Substitutions in a minibinder against an L,D-transpeptidase domain

The target is a protein from Bacillota that contains an L,D-transpeptidase (L,D-TPase) catalytic domain. The site considered here is a surface of strands and adjoining loops, with a mixture of polar and nonpolar side chains. The binder is a largely helical minibinder of 78 residues.

Target sequence: MTLWIDVAVNKKQLTLYDASVVIKRYPIAVGKDLTPTPTGNYMIVNKEENPGGPYGDMWLGLSKPHYGIHGTSDPSSIGKEASLGCIRMQNKDVVELSSYVPLGTNVYIHK

Starting binder sequence: QNPKERFYYLRQKYGLKNLSKKEAKKYFKEFEKALKKKGIDFDKFTYEDFKKLTEEEQALAYGGWTYYAKENKPKAVQ

In silico complex, binder last:
């Protein structure tokens, strides 16, 4: 099992892979034009259940400082360039994603 | 050793759960220097690259990441 996460910024889509096999796809919000979601290769380095406030039900911190994959209290933002750079997910989706992926899971972010 | 076991080991051995804000920030700066010296692009850094670091470098990375977990989550909200 070789789990990794693909984030397609322009598609507003996060895909969970096992090697070359798609396990799940999720709609996401990404950063606004002036605060873009950074492209590159990262990994999950911390998790926090129920972080509260704007982060919804789960925070998955990335190896790039200040960035994470997290829930939201505003479901209508999903599918849009709505954040200051983090990747937003519906709360049920980020909780499910967190249950699959351990710390160290690679995250590839691209346009 | 899987990432969960490795991170737990480092946390316990190097006391990384209780680093001060100043210490964690210093750890991350030293980690960035170590990557640069090895010619490793920070934005192309995977767990496989992490595994190739020395134990001390891994501790710097994990210690530095606790700073960003505790106090510097982005205001991206929202």

All structures and outcomes below come from computational models evaluated at the interface, and none has been measured. Each variant is made from the current lead and compared with it.

The first variant, W65Y/A76V, changes a residue in the binder's fourth helix and another in its C-terminal tail. The starting design cannot be placed reliably on the target, so none of its residues has known contacts. The variant ranks worse. Its placement is also uncertain, which leaves the result unexplained.

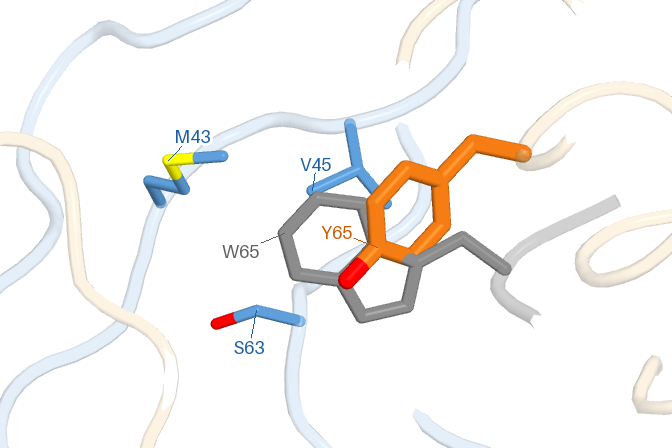
W65Y near target Met43, Val45 and Ser63, with the old side chain in gray, the new one in orange and target residues in blue. Throughout, dashed lines are the polar contacts of just the one model drawn; only those that persist from model to model count as bonds in the text.

P3E/V77K puts a charge near each end of the starting design, replacing nonpolar loop residues whose partners are unknown. Predicted affinity is lower. No dependable binding mode emerges to show which charge matters.

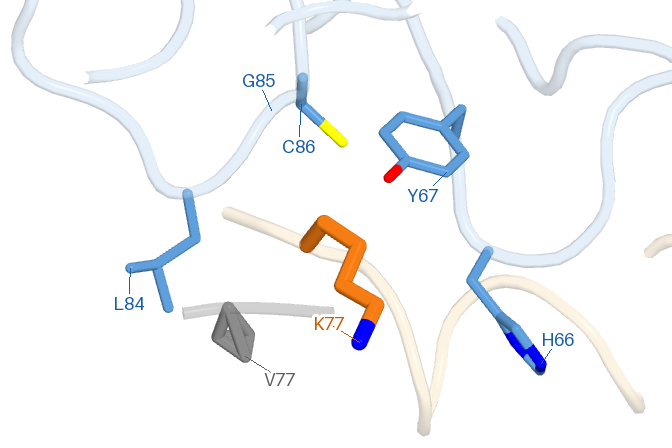
V77K beside target His66, Tyr67, Leu84, Gly85 and Cys86.

Y47R/Q78F replaces a tyrosine in the binder's third helix with arginine and makes the last residue aromatic. This is a predicted loss, and the model is too uncertain to supply a structural reason.

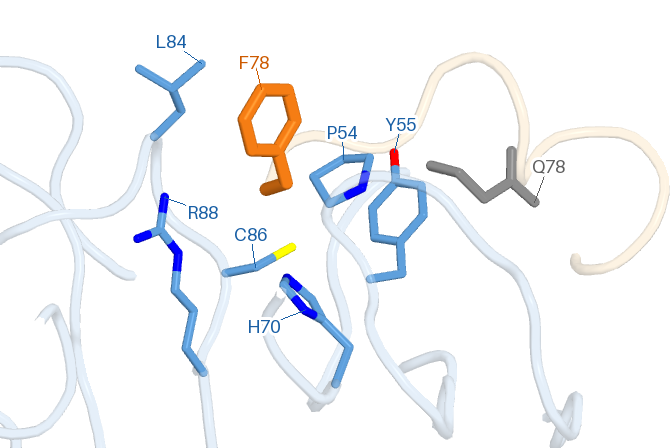
Q78F among target Pro54, Tyr55, His70, Leu84, Cys86 and Arg88.

K75I/Q78F exchanges two polar tail residues for hydrophobic ones. The variant is predicted to bind more weakly. Neither new side chain finds a reliable partner, and the starting design remains the current lead.

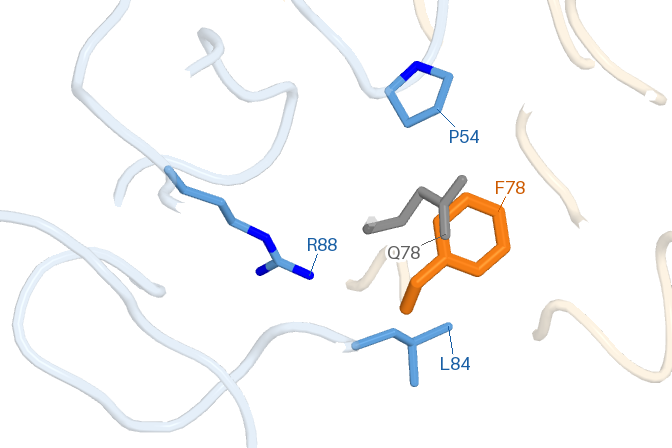
Q78F with target Pro54, Leu84 and Arg88.

K44N/Q78F combines the terminal phenylalanine with a shorter, neutral side chain in the loop before the binder's third helix. The result is a predicted gain, and both substitutions are carried forward. The binder now has a defined placement: its Asn44 hydrogen-bonds to target Asn41, while its Phe78 rests against target Pro54 and Tyr55 and forms a main-chain hydrogen bond with Leu84. Asparagine may supply a well-placed polar partner and phenylalanine may cover nonpolar surface. Since Q78F also occurs in variants that rank worse, K44N plausibly matters, but its effect is not isolated.

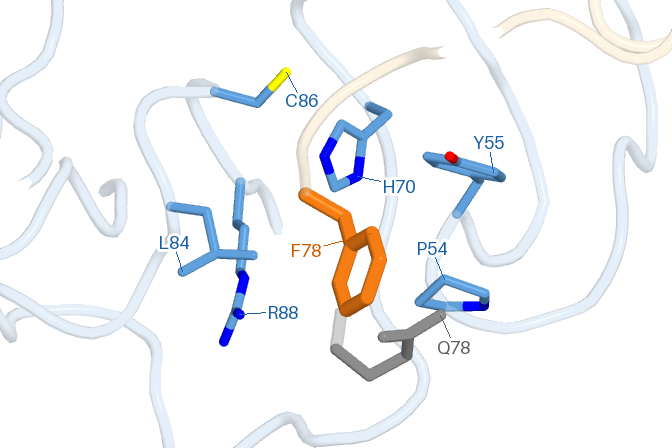
Q78F in relation to target Pro54, Tyr55, His70 and Leu84.

K75I alters binder Lys75, which lies against target His66 and hydrogen-bonds to it through the binder's backbone. The variant ranks worse and no longer has a reliable placement. A β-branched isoleucine may suit the tail's conformation less well than a flexible lysine.

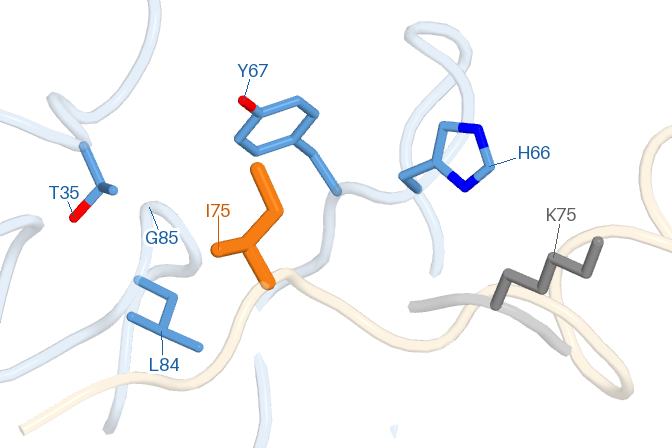
K75I near target Thr35, His66, Tyr67, Leu84 and Gly85.

D43W/F78Y removes binder Asp43, which pairs its backbone with that of target Asn41 and forms a salt bridge with target Lys64. It also adds a hydroxyl to the ring resting on target Pro54 and Tyr55. Predicted affinity is far lower, and the new contacts cannot be assigned. Trading a salt bridge for a bulky indole is a likely cost, although the tyrosine may contribute.

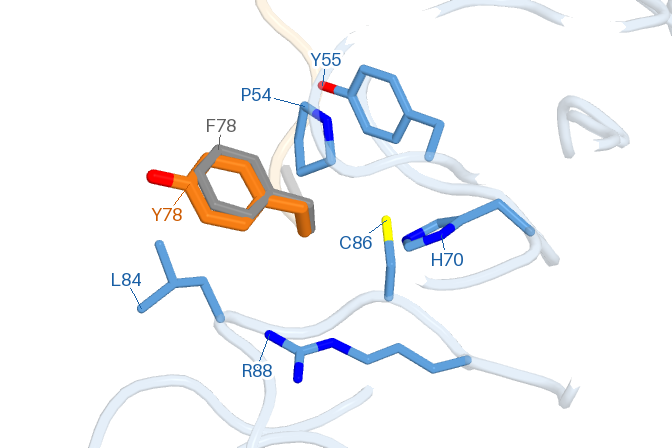
F78Y among target Pro54, Tyr55, His70, Leu84, Cys86 and Arg88.

Y47R/V77K changes two separate patches. Binder Tyr47 lies over target Met43 and Gly104, with its backbone hydrogen-bonded to Asn106. Binder Val77 nestles among target Tyr67, Leu84, Gly85 and Cys86 and pairs with the backbone of His66. The variant is predicted to bind more weakly, and its position becomes uncertain. Placing charges at these packing contacts may be unfavorable in this design, but the two effects cannot be separated.

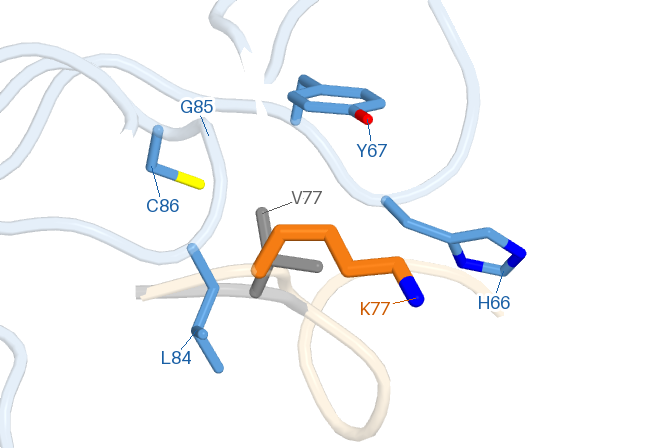
V77K with target His66, Tyr67, Leu84, Gly85 and Cys86.

P3E/Y47R replaces binder Pro3, which only grazes target Leu103 and Gly104, together with the tyrosine over target Met43. The predicted loss is large. No trustworthy contacts are available, but both new charges would fall near the same uncharged patch, where shedding water could be costly.

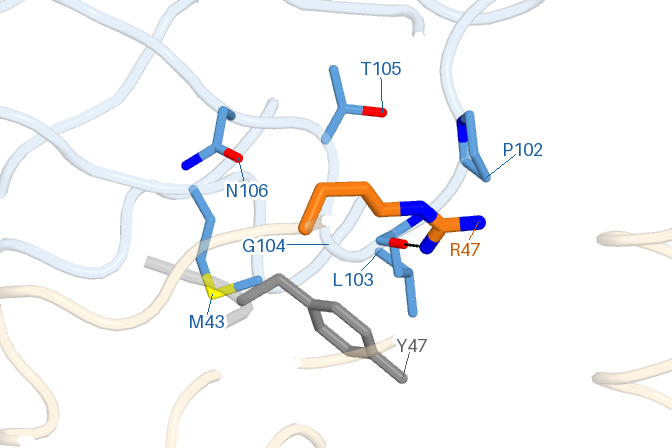
Y47R beside target Met43 and the stretch from Pro102 to Asn106.

P3E/K75I changes the same lightly engaged proline and the lysine that meets target His66. It ranks worse, with no settled binding mode. K75I is already a predicted loss alone, so this variant says little about the glutamate.

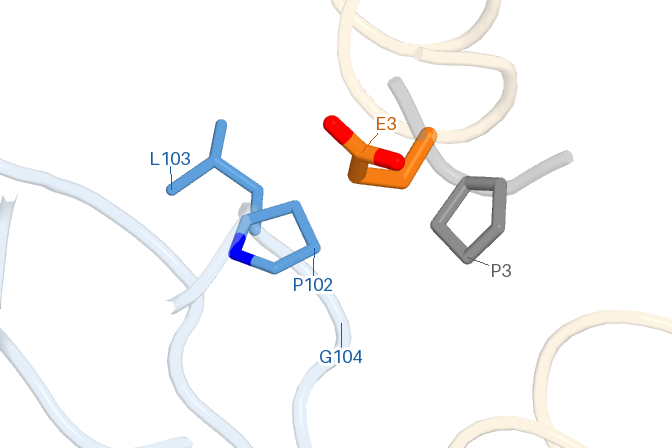
P3E near target Pro102, Leu103 and Gly104.

Y47D/K70Q replaces the tyrosine covering target Met43 and Gly104, along with binder Lys70, which lies against target Glu48 and Pro51 and hydrogen-bonds to both. The variant is predicted to bind far more weakly and cannot be placed with confidence. Aspartate may be too short and polar to cover the tyrosine's patch, and glutamine removes a positive charge beside an acidic target residue. Either could account for the loss.

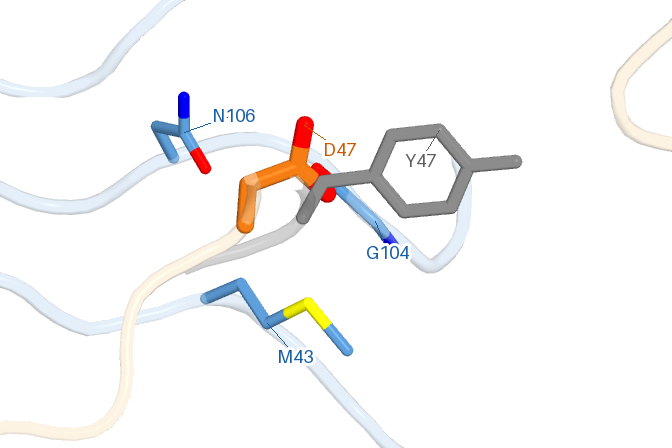
Y47D with target Met43, Gly104 and Asn106.

F45V/V77A shrinks two hydrophobic side chains. Binder Phe45 contacts target Met43 and Ser63, and its backbone hydrogen-bonds to Asn41 and Ser63. Binder Val77 sits against target Tyr67 and Leu84 to Cys86. Predicted affinity falls, and the placement is uncertain. The smaller residues probably fill these spaces less completely, and the K44N/Q78F design remains the current lead.

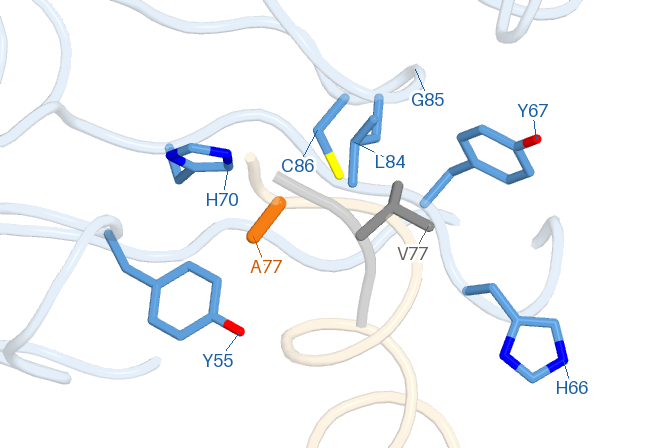
V77A among target Tyr55, His66, Tyr67, His70 and Leu84 to Cys86.

P3L changes only the proline at the edge of target Leu103 and Gly104. The variant is predicted to bind far more tightly and becomes the current lead. Binder Leu3 packs against target Leu103, suggesting that a longer nonpolar side chain reaches surface that proline scarcely covers. Elsewhere, binder Asp43 meets target Tyr42, binder Trp65 hydrogen-bonds to the backbone of target Ser63, and the backbone of binder Asn72 bonds to target His66. Hydrogen bonds from the binder's backbone to target Ser63, Asn46 and Tyr55 are lost, so the gain may reflect a wider adjustment as well.

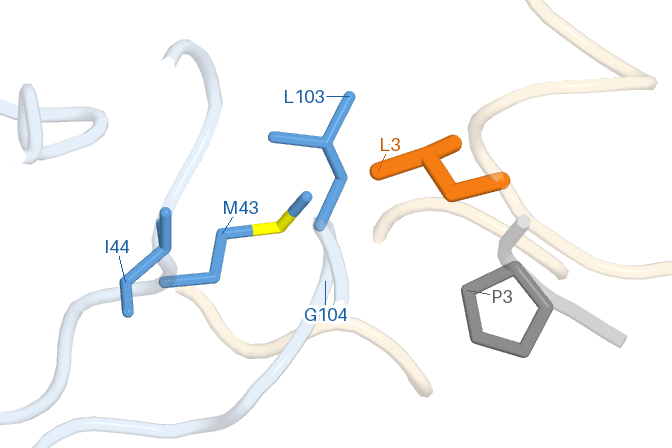
P3L beside target Met43, Ile44, Leu103 and Gly104.

Y47R/Y68Q removes two binder tyrosines: Tyr47, over target Met43 and Gly104, and Tyr68, against target Pro65. The variant ranks better, and both substitutions are kept. Binder Arg47 lies along target Gly104 and hydrogen-bonds to its backbone, while retaining the main-chain bond to target Asn106. Binder Gln68 only brushes target Asn46, Trp59 and His66.

The binder also shifts, bringing its Gln1, Asn2 and Leu3 to target Met1, Pro102 and Met43, respectively. In exchange, its Phe45 leaves target Met43, its Asn72 loses the bond to target His66, and its Lys73 loses a salt bridge with target Glu48. Closer engagement of the N-terminus may explain the gain. Y47R appears in earlier predicted losses, so any benefit may depend on binder Leu3 or Gln68, and neither substitution can be credited alone.

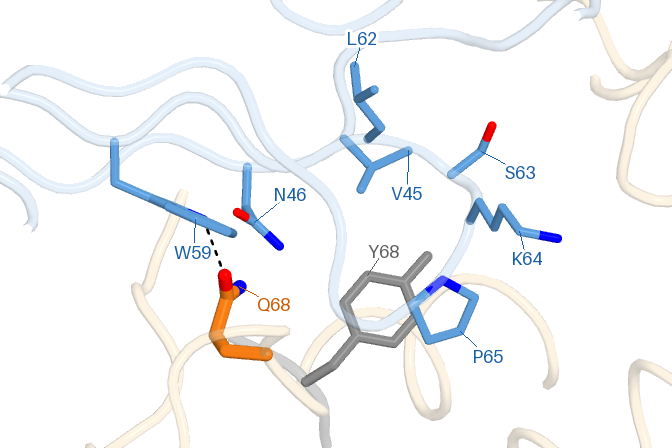
Y68Q near target Val45, Asn46, Trp59 and Leu62 to Pro65.

L3E/V77K replaces binder Leu3, which now packs against target Met43, Leu103 and Gly104 and shares a main-chain hydrogen bond with Leu103. It also replaces binder Val77, which has no persistent contact in the current lead. The outcome is a large predicted loss. Binder Glu3 hardly reaches target Leu103, and the binder shifts, losing its N-terminal contacts with target Met1 and Pro102. Binder Lys77 forms backbone hydrogen bonds with target His66 and Leu84 to Cys86, but these apparently do not compensate.

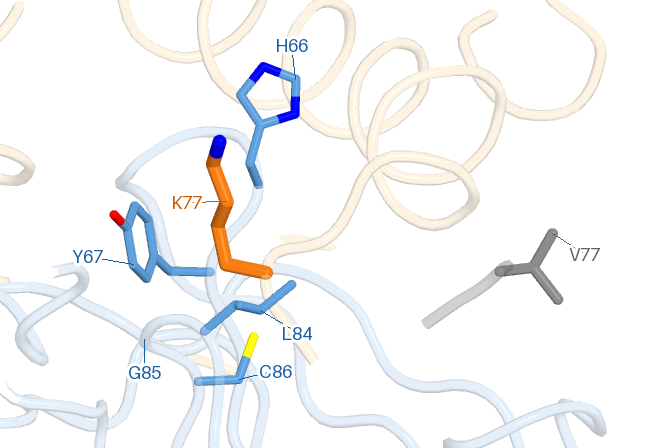
V77K alongside target His66, Tyr67, Leu84, Gly85 and Cys86.

L3E alone removes the leucine from target Met43, Leu103 and Gly104. Predicted affinity is far lower, so this substitution is sufficient for a large loss. Binder Glu3 packs only against target Gly104. The binder again shifts, giving up the contacts with target Met1 and Pro102, and its Phe7 leaves target Val45, although its Phe45 regains target Met43. A carboxylate is probably a poor partner for the nonpolar patch that leucine covers.

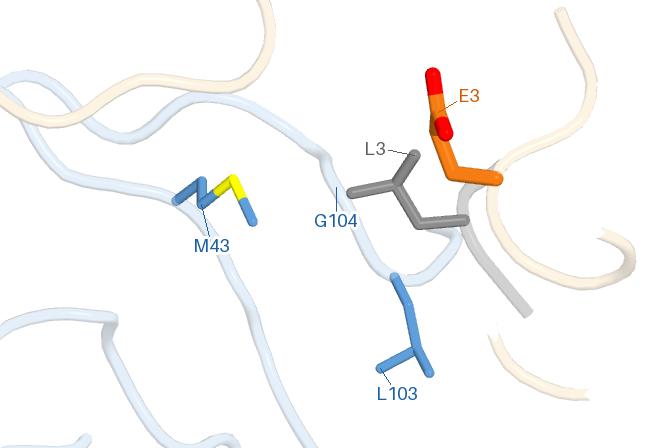
L3E with target Met43, Leu103 and Gly104.

The best design overall carries P3L/K44N/Y47R/Y68Q/Q78F. It ranks far better than the starting design, and its interface is predicted with confidence.

Final binder sequence: QNLKERFYYLRQKYGLKNLSKKEAKKYFKEFEKALKKKGIDFDNFTREDFKKLTEEEQALAYGGWTYQAKENKPKAVF

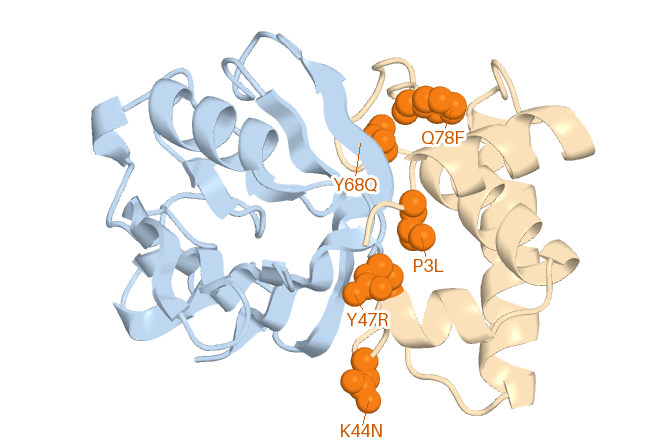
The final complex, with the target in pale blue, the binder in pale orange and side chains that differ from the start as orange spheres.

The predictions most clearly favor a nonpolar side chain such as leucine at binder position 3, covering target Met43, Leu103 and Gly104. Binder Phe7, Phe50 and Trp65 extend this hydrophobic contact across target Met43 and Val45. Beside it, the favored arrangement is polar: the backbones of binder residues 43 and 45 pair with target Asn41, an asparagine at 44 hydrogen-bonds to the same residue, and an aspartate at 43 meets target Lys64. Binder position 47 appears to need a large side chain that reaches target Gly104, with arginine favored only in the company of binder Leu3 and Gln68. A lysine at binder position 70 complements target Glu48.

The predictions disfavor glutamate in place of binder Leu3 and isoleucine in place of binder Lys75. Paired substitutions argue more tentatively against a bulky residue at 43, a smaller one at 45, an acid at 47 and loss of the charge at 70. Binder Val77 and Phe78 lie outside the steady interface of the final design, and extra contacts at that end are not predicted to make up for losing the nonpolar contact around target Leu103.